Engineer: This site mixes oily side chains with charges and exposed backbone, so a binder has to cover the greasy parts without leaving buried polar groups unpaired. The target is a gamma-glutamylcyclotransferase AIG2-like domain-containing protein from a Deltaproteobacteria bacterium.

Its sequence, possibly a single domain, is: MHYFAYGSNLNWPQMQRRCPSSRFVCVARLPDYQFGITRHSRLRNCGTANVFPAAGQEVWGAVYDVCDKDLGLLDGFEDGYRREILPVYGLGDGQSPINVLVYVAELELDVPLPNAEYRRLVLEGAKHWNLPLLYLSMLEKIQAAL

The starting 75-residue minibinder is: QKSFKDLTKEDIKSAKDIIKKLFGEEGLPNFTFETLEDAKKAVKFLRNKSKAKSKEDKEKAARVITFFRIHFGIF

The predicted pose of the binder on its target:
């Protein structure tokens, strides 16, 4: 099953530990959604990544191929998220959509800052997969708790 | 670090338009969006006024809050 990661699961070492069956497929964009720190993670005790509908915006991430057993393990790390099936597009013009699993949380508008570890995982992952430079520049502006 | 002074006129207009759509012309009185303190006040206002709004209106508010939080490191 194809899984779209846009948060800390962009970090390849973390993704491999959580889902040993995971295989990188491609970099992709989720159109008409926006990245935001709008979920409070109990596991990390900080604000963490989410996506929400936003016309004209896009979210970049990695598509992995993951077996159903390992997807069941992800649900334990994704407490407070629901599964959505959404179309994403690979690099280049005229690409056909790929239907992917995306974890989407209910919006929380007043969450703490991410901690330094969470910010590091997202940025390392985004750099590892060579997400677009303008998108990476946006992620680098994320503030973390001191 | 990008400050609120680095916003373009288009960015400020977009944020104002979203606030007007959510709360009308009286959305953010006395906010000029010329200082970091005005941006902080706007985000606090949006969080407070959006608590009772629909899911769609909360998404619009989140768009403005996320813009300021990520692009200008406020909050």
């Amino acid at each position: 099953m194809h899984y779209f990661a846009y948060g800390s699961n962009l970090n390849w070492p973390q993704m491999q530990r959580r889902c040993p069956s995971s295989r990188f497929v491609c970099v992709a964009r989720l159109p008409d959604y926006q990245f935001g720190i709008t979920r409070h993670s109990r596991l990390r005790n900080c604000g963490t990544a989410n996506v929400f509908p936003a016309a004209g915006q896009e979210v970049w991430g990695a598509v992995y191929d993951v077996c159903d057993k390992d997807l069941g393990l992800l649900d334990g790390f994704e407490d407070g998220y629901r599964r959505e099936i959404l179309p994403v597009y690979g690099l280049g013009d005229g690409q056909s959509p790929i239907n992917v699993l995306v974890y989407v949380a209910e919006l929380e508008l007043d969450v703490p800052l991410p901690n330094a570890e969470y910010r590091r995982l997202v940025l390392e992952g985004a750099k590892h997969w060579n997400l677009p430079l303008l998108y990476l520049s946006m992620l680098e502006k994320i503030q973390a708790a001191l | 670090q990008k400050s609120f002074k680095d916003l373009t006129k288009e960015d400020i207009k977009s944020a104002k338009d979203i606030i007007k759509k959510l709360f009308g012309e009286e959305g953010l009185p006395n906010f000029t969006f010329e200082t970091l303190e005005d941006a902080k006040k706007a985000v606090k206002f949006l969080r407070n006024k959006s608590k009772a709004k629909s899911k769609e209106d909360k998404e619009k508010a989140a768009r403005v809050i996320t813009f300021f939080r990520i692009h200008f490191g406020i909050f």

Analyst: The structures here are computed rather than measured, so read every effect on binding as a prediction. Each round makes swaps in the template, meaning the best binder so far.

Engineer: What do K58R, I65A and R69I, all in the binder's third helix, do?

Analyst: They are predicted to impair binding. In the template, K58 grazes target L107 and L109, I65 rests against L109, and R69 hydrogen-bonds to the target backbone at V111. The variant has no reliable placement, so its contacts are unknown. Alanine offers less oily surface and an isoleucine side chain cannot donate a hydrogen bond, so either loss might matter.

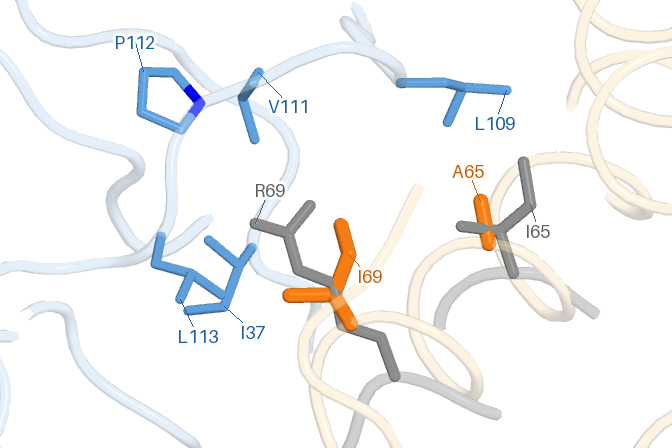
R69I and I65A near target I37, L109 and V111, with old side chains gray, new ones orange and target residues blue. Here and below, any dashes link polar atoms that lie close in one sampled model; the text follows the consensus of the predictions, so the two can differ.

Engineer: And E59D and F67L in that helix, with F75Y at the tail?

Analyst: That variant is expected to be a weaker binder. Binder E59 lies against target P53 and L107, while F67 and F75 only brush target Q34 and L113, respectively. Aspartate keeps the charge but shortens the reach, which may cost packing. With the new arrangement uncertain, no single swap can take the blame.

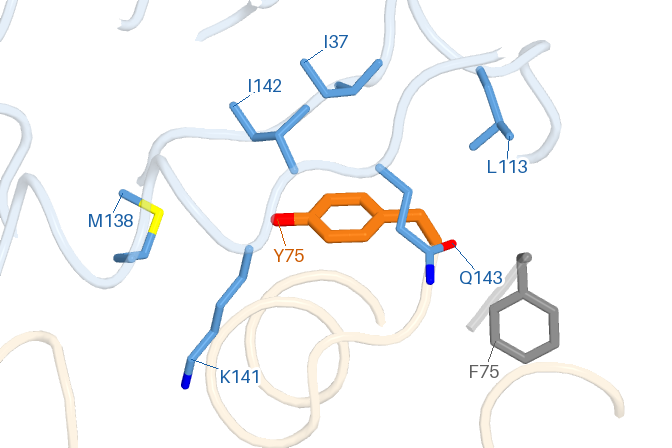
F75Y beside target I37, L113, I142 and Q143.

Engineer: What if F67L is paired with its neighbor, T66Q?

Analyst: The pair is predicted to impair binding. Binder T66 lightly touches target F52 and the strand running from Q34 to T38, and F67 skims Q34. Glutamine is longer than threonine and leucine lacks the aromatic ring, but the variant finds no clear position, and those faint original contacts don't explain why.

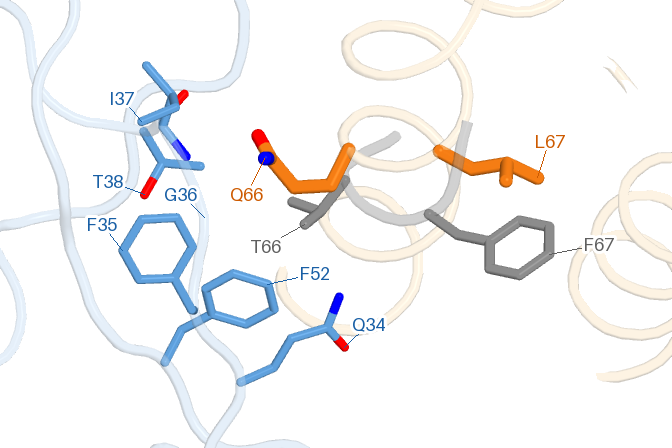
T66Q and F67L by target Q34 through T38 and F52.

Engineer: How about K2R, in the opening loop, with E59D?

Analyst: A weaker binder is expected. Binder K2 only just reaches target K141, whereas E59 sits on target P53 and L107, and the replacements can't be located with confidence. Both swaps preserve charge, which suggests that length or shape matters at one or both positions.

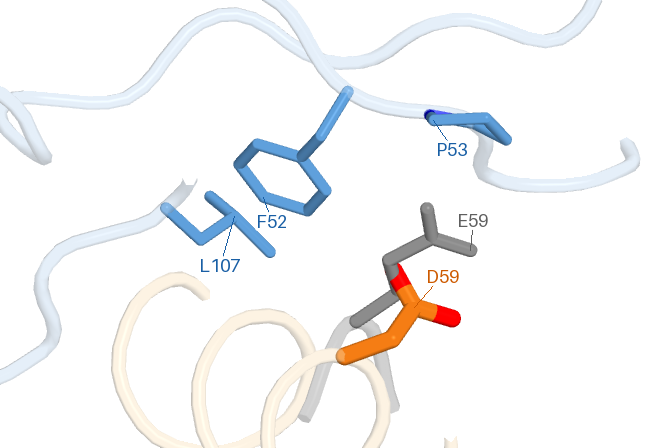
E59D laid onto the earlier design's pose, with target F52, P53 and L107.

Engineer: What comes of K55E and R63V in the third helix?

Analyst: Together they are predicted to impair binding. Binder K55 sits near the equally positive target R82, so reversing its charge looks attractive on paper. However, valine cannot reproduce the side-chain chemistry of R63, which hydrogen-bonds to the backbone of target A55. No dependable complex emerges to show whether E55 finds R82.

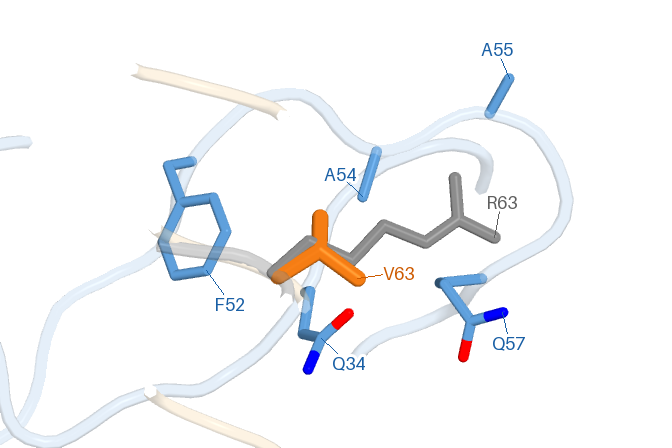
R63V near target Q34, F52, A54 and A55.

Engineer: And R63Y with I70D, two turns farther along?

Analyst: This is also expected to be a weaker binder. Besides altering the residue that bonds to target A55, it puts a charge where binder I70 nestles against target F35 and M138. The new contacts are unresolved, but stripping water from a carboxylate beside oily groups is a plausible penalty.

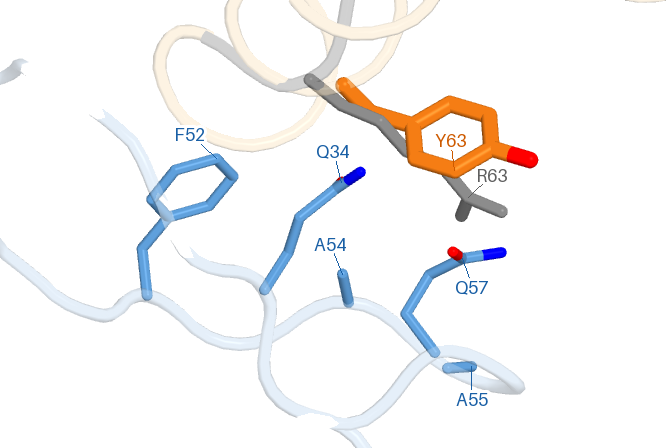
R63Y with target F52, A54, A55 and Q57.

Engineer: Suppose T66Q comes with H71M, late in the third helix.

Analyst: Predicted binding is about unchanged, so the template stays. Where T66 made only glancing contact, Q66 packs against target G36, T38 and F52 and hydrogen-bonds to the I37 backbone. Meanwhile, H71's packing on target M138 gives way to a faint touch between M71 and target K141. A gain and a loss may cancel, though neither swap is isolated.

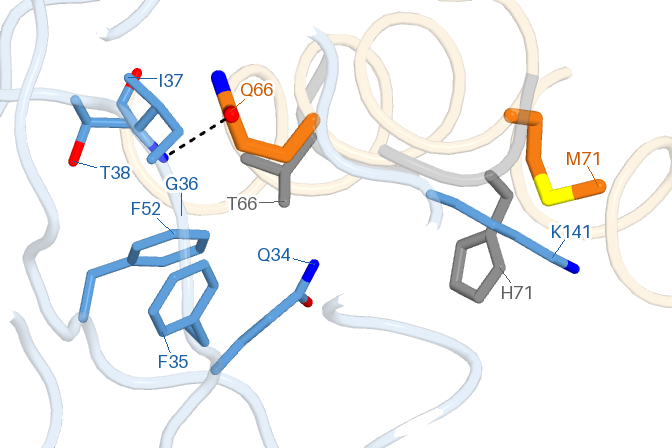
T66Q and H71M with target G36, I37, T38, F52 and K141.

Engineer: What about E59T and I70V?

Analyst: They are predicted to impair binding. Both shorten binder side chains that lie on the target, E59 on P53 and L107, and I70 on F35 and M138. Valine stays hydrophobic, so lost reach is a possible cause, but the modeled complex is too uncertain to confirm it.

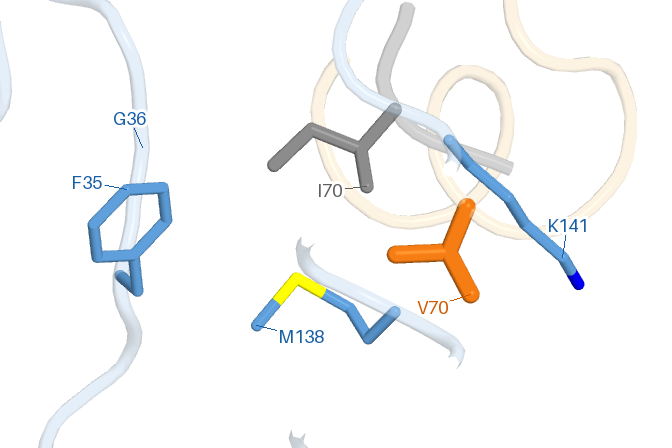
I70V beside target F35, G36, M138 and K141.

Engineer: How does a round with K58R and R63I go?

Analyst: The expectation is a weaker binder. K58R keeps a positive charge at the fringe of target L107 and L109. R63I replaces the hydrogen-bond partner of target A55 with a branched, oily group, which may suit that spot poorly. Where either new side chain settles is unclear.

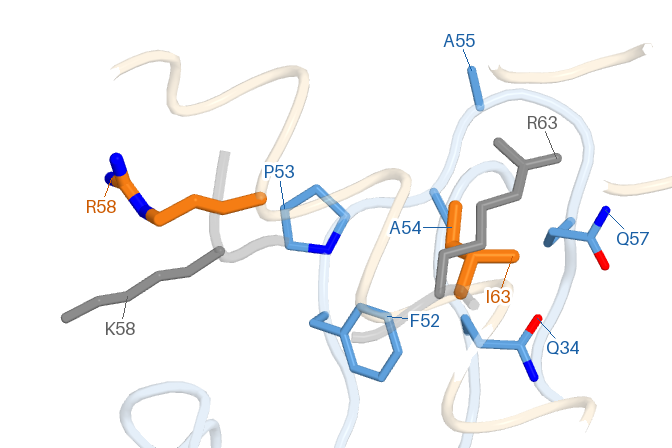
R63I and K58R with target F52, P53, A54 and A55.

Engineer: And R63N, I65F and I70D together?

Analyst: The trio is predicted to impair binding. It shortens the residue that reaches target A55, sets a bulky ring where I65 meets target L109, and again puts aspartate in the position facing target F35 and M138. No trustworthy placement results. I70D is a reasonable suspect, though both times it has company.

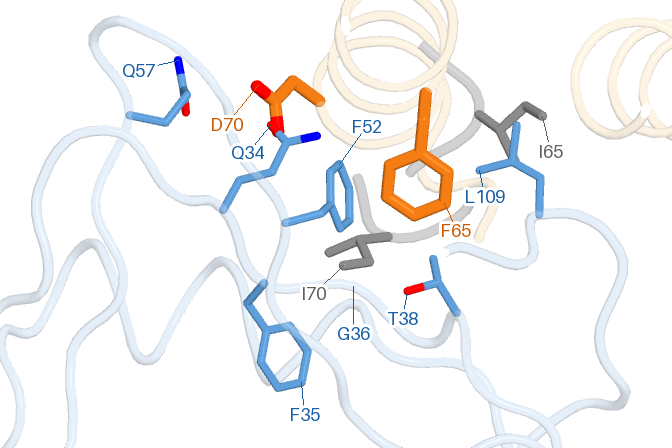
I65F and I70D among target F35, T38, F52 and L109.

Engineer: What of R47Y, in the second helix, with I65M?

Analyst: That design is expected to be a weaker binder, leaving the starting sequence as the template. Binder R47 hydrogen-bonds to the backbone of target L109 and leans on D110, while I65 also packs against L109. Tyrosine removes a positive charge beside an acid, and methionine is floppier than isoleucine. Either could loosen the hold on this target loop, but the variant's contacts can't be read.

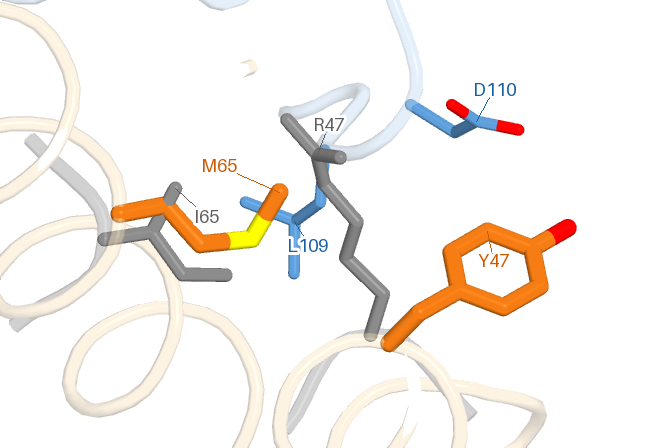
R47Y and I65M near target L109 and D110.

Engineer: What happens with R63Q and H71N?

Analyst: They are predicted to improve binding greatly, and both enter the template. Q63 packs against target A54 in place of arginine's hydrogen bond to A55. N71 gives up histidine's contact with target M138 and just grazes K141. Elsewhere, binder S50 now meets target L109, and binder I70 meets K141.

So neither original contact is indispensable. The neutral amides may let the helices settle more comfortably, but the contacts hardly explain so large a gain, and the credit belongs to the pair.

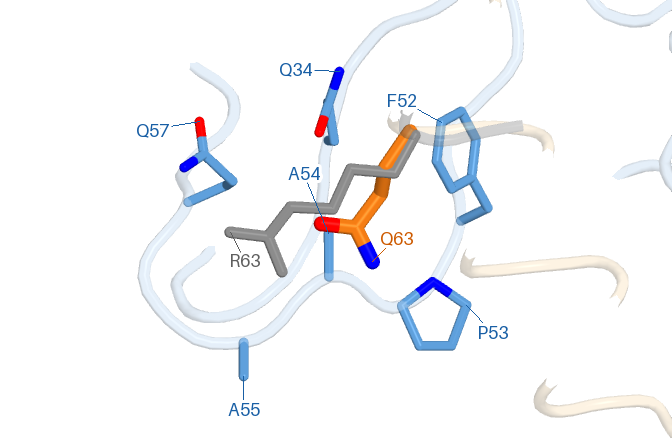
R63Q beside target Q34, F52, A54 and A55.

Engineer: What does R69Y do on its own?

Analyst: It is expected to give a stronger binder, and it is carried forward. In this template, R69 hydrogen-bonds to the target backbone at I37 and V111. Y69 instead packs against target I37, L113, I142 and Q143 and bonds to the Q143 backbone. Tyrosine probably suits the spot because it covers oily surface while still offering a polar group. Binder F75 also gains packing on I37, and binder R47 trades its salt bridge with target D110 for packing and a backbone hydrogen bond at L109.

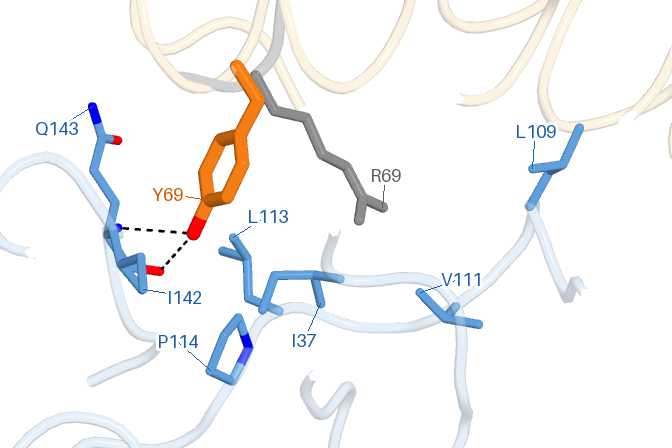
R69Y among target I37, V111, L113, I142 and Q143.

Engineer: How about the two ends of the binder, with Q1M and F75L?

Analyst: Those swaps are predicted to impair binding severely and are dropped. Q1 hydrogen-bonds to target Q143 and the K141 backbone, whereas M1 retains only the packing on Q143. F75 spans target I37, V111, P112 and L113, but L75 reaches just L113. Binder R47 and S50 also lose packing on target L109, as does binder K58 on L107. The missing amide, the missing ring or both could be responsible.

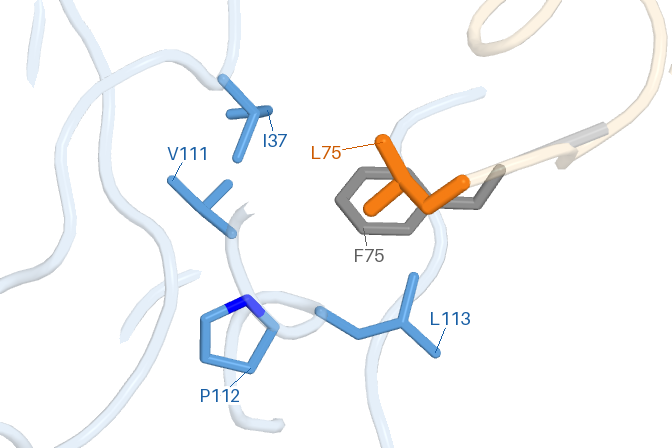
F75L with target I37, V111, P112 and L113.

Engineer: And A62R with I65E, in the middle of the third helix?

Analyst: A far weaker binder is expected, so the template stands. Binder A62 faces target F52 and L107, and I65 lies on target L109. The variant cannot be placed reliably, but pushing charged side chains into that greasy patch is a likely cause.

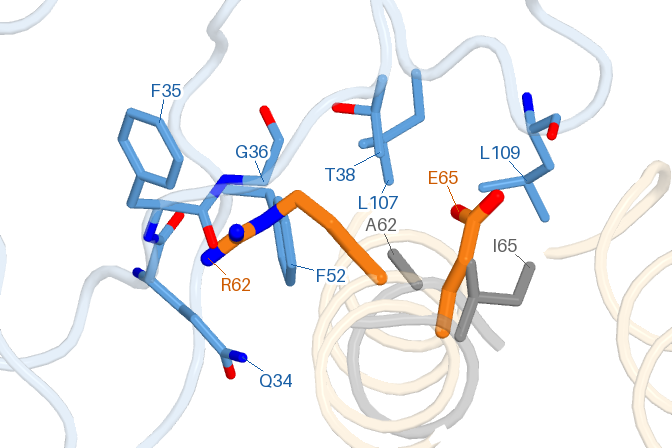
A62R and I65E laid onto the earlier design's pose, near target F52, L107 and L109.

Engineer: What about A62L, Y69R and F75Y?

Analyst: This set is predicted to improve binding and becomes the template. L62 keeps alanine's contacts with target F52 and L107 and adds T38 and L109. Y75 keeps phenylalanine's partners and extends to target P114. The restored R69 gives up tyrosine's contacts and hydrogen-bonds to the target backbone at I37 and L109.

Around them, binder R47 exchanges its L109 hydrogen bond for the D110 salt bridge, binder K51 gains packing on L109, and binder E59 gains it on F52. Binder K58 and I65 lose their packing on L107 and L109, respectively. Since tyrosine outperforms arginine at 69 as a lone swap, the gain plausibly comes from fuller coverage at 62 or 75, though this round can't separate them.

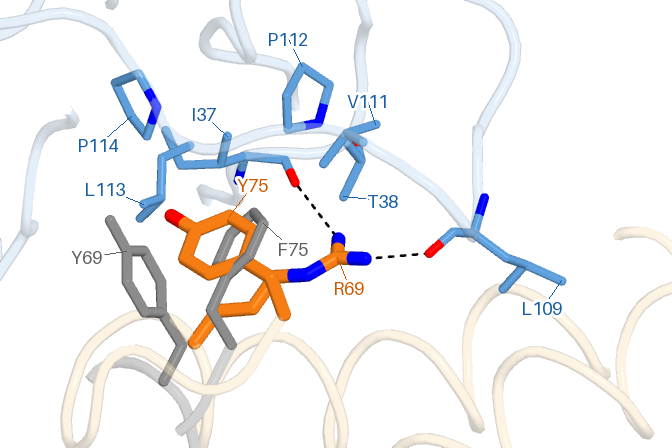
F75Y and Y69R with target I37, L109, V111, L113 and P114.

Engineer: What follows from I18K, A39L and T66A, one in each helix?

Analyst: The result is expected to be a much weaker binder, and it isn't kept. Binder positions 18 and 39 have no steady target contact before or after. T66 skims several target strand residues, while A66 packs on F52. Binder K51 loses a salt bridge with target D110, and E59 comes off F52.

Yet binder R47 gains a hydrogen bond to target L109, Q63 engages target Q34, and K55 moves away from target R82. Such mixed changes don't explain the size of the drop. The swaps at 18 and 39 might disturb the binder's own fold.

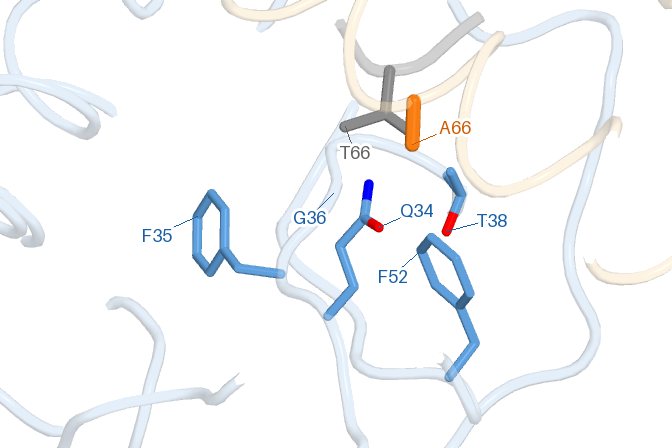
T66A near target Q34, F35, G36, T38 and F52.

Engineer: Which design is best overall?

Analyst: The one carrying A62L, R63Q, H71N and F75Y, with arginine back at 69. It is expected to be a far stronger binder than the start, and its interface is modeled with confidence.

Its sequence is: QKSFKDLTKEDIKSAKDIIKKLFGEEGLPNFTFETLEDAKKAVKFLRNKSKAKSKEDKEKALQVITFFRINFGIY

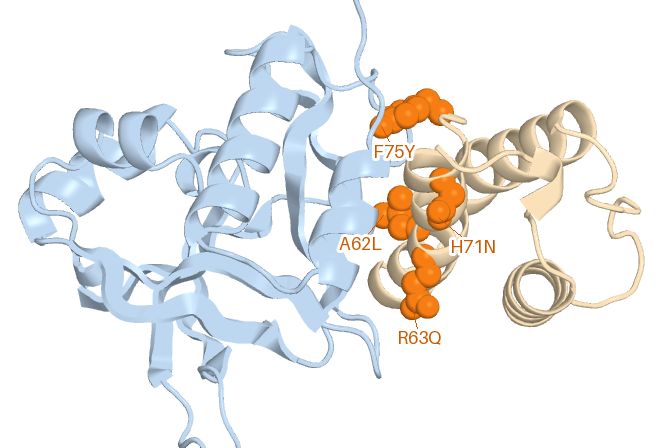
The whole final complex, with the target pale blue, the binder pale orange and side chains that differ from the start as orange spheres.

Engineer: So what does this target want from a binder?

Analyst: The predictions favor a hydrophobic center on the binder's third helix, with leucine at 62 against target T38, F52, L107 and L109, and isoleucine at 70 against F35 and M138. They also favor an aromatic ring at 75, lying over target I37 and the loop from V111 to P114. Position 69 suits a side chain that can hydrogen-bond to target backbone, either tyrosine or arginine depending on its neighbors.

Around that center, they favor positive residues at 47 and 51 for target D110, and glutamate at 59 reaching F52, P53 and L107. Neutral amides are favored as a pair at 63 and 71, where in the final design Q63 rests on target A54 and N71 hydrogen-bonds to target K141.

They argue against charges at 62, 65 or 70, shorter side chains at 59, 70 or 75, and oily replacements at 1 or 63. Those cautions all come from combined swaps, so each is tentative for any one position.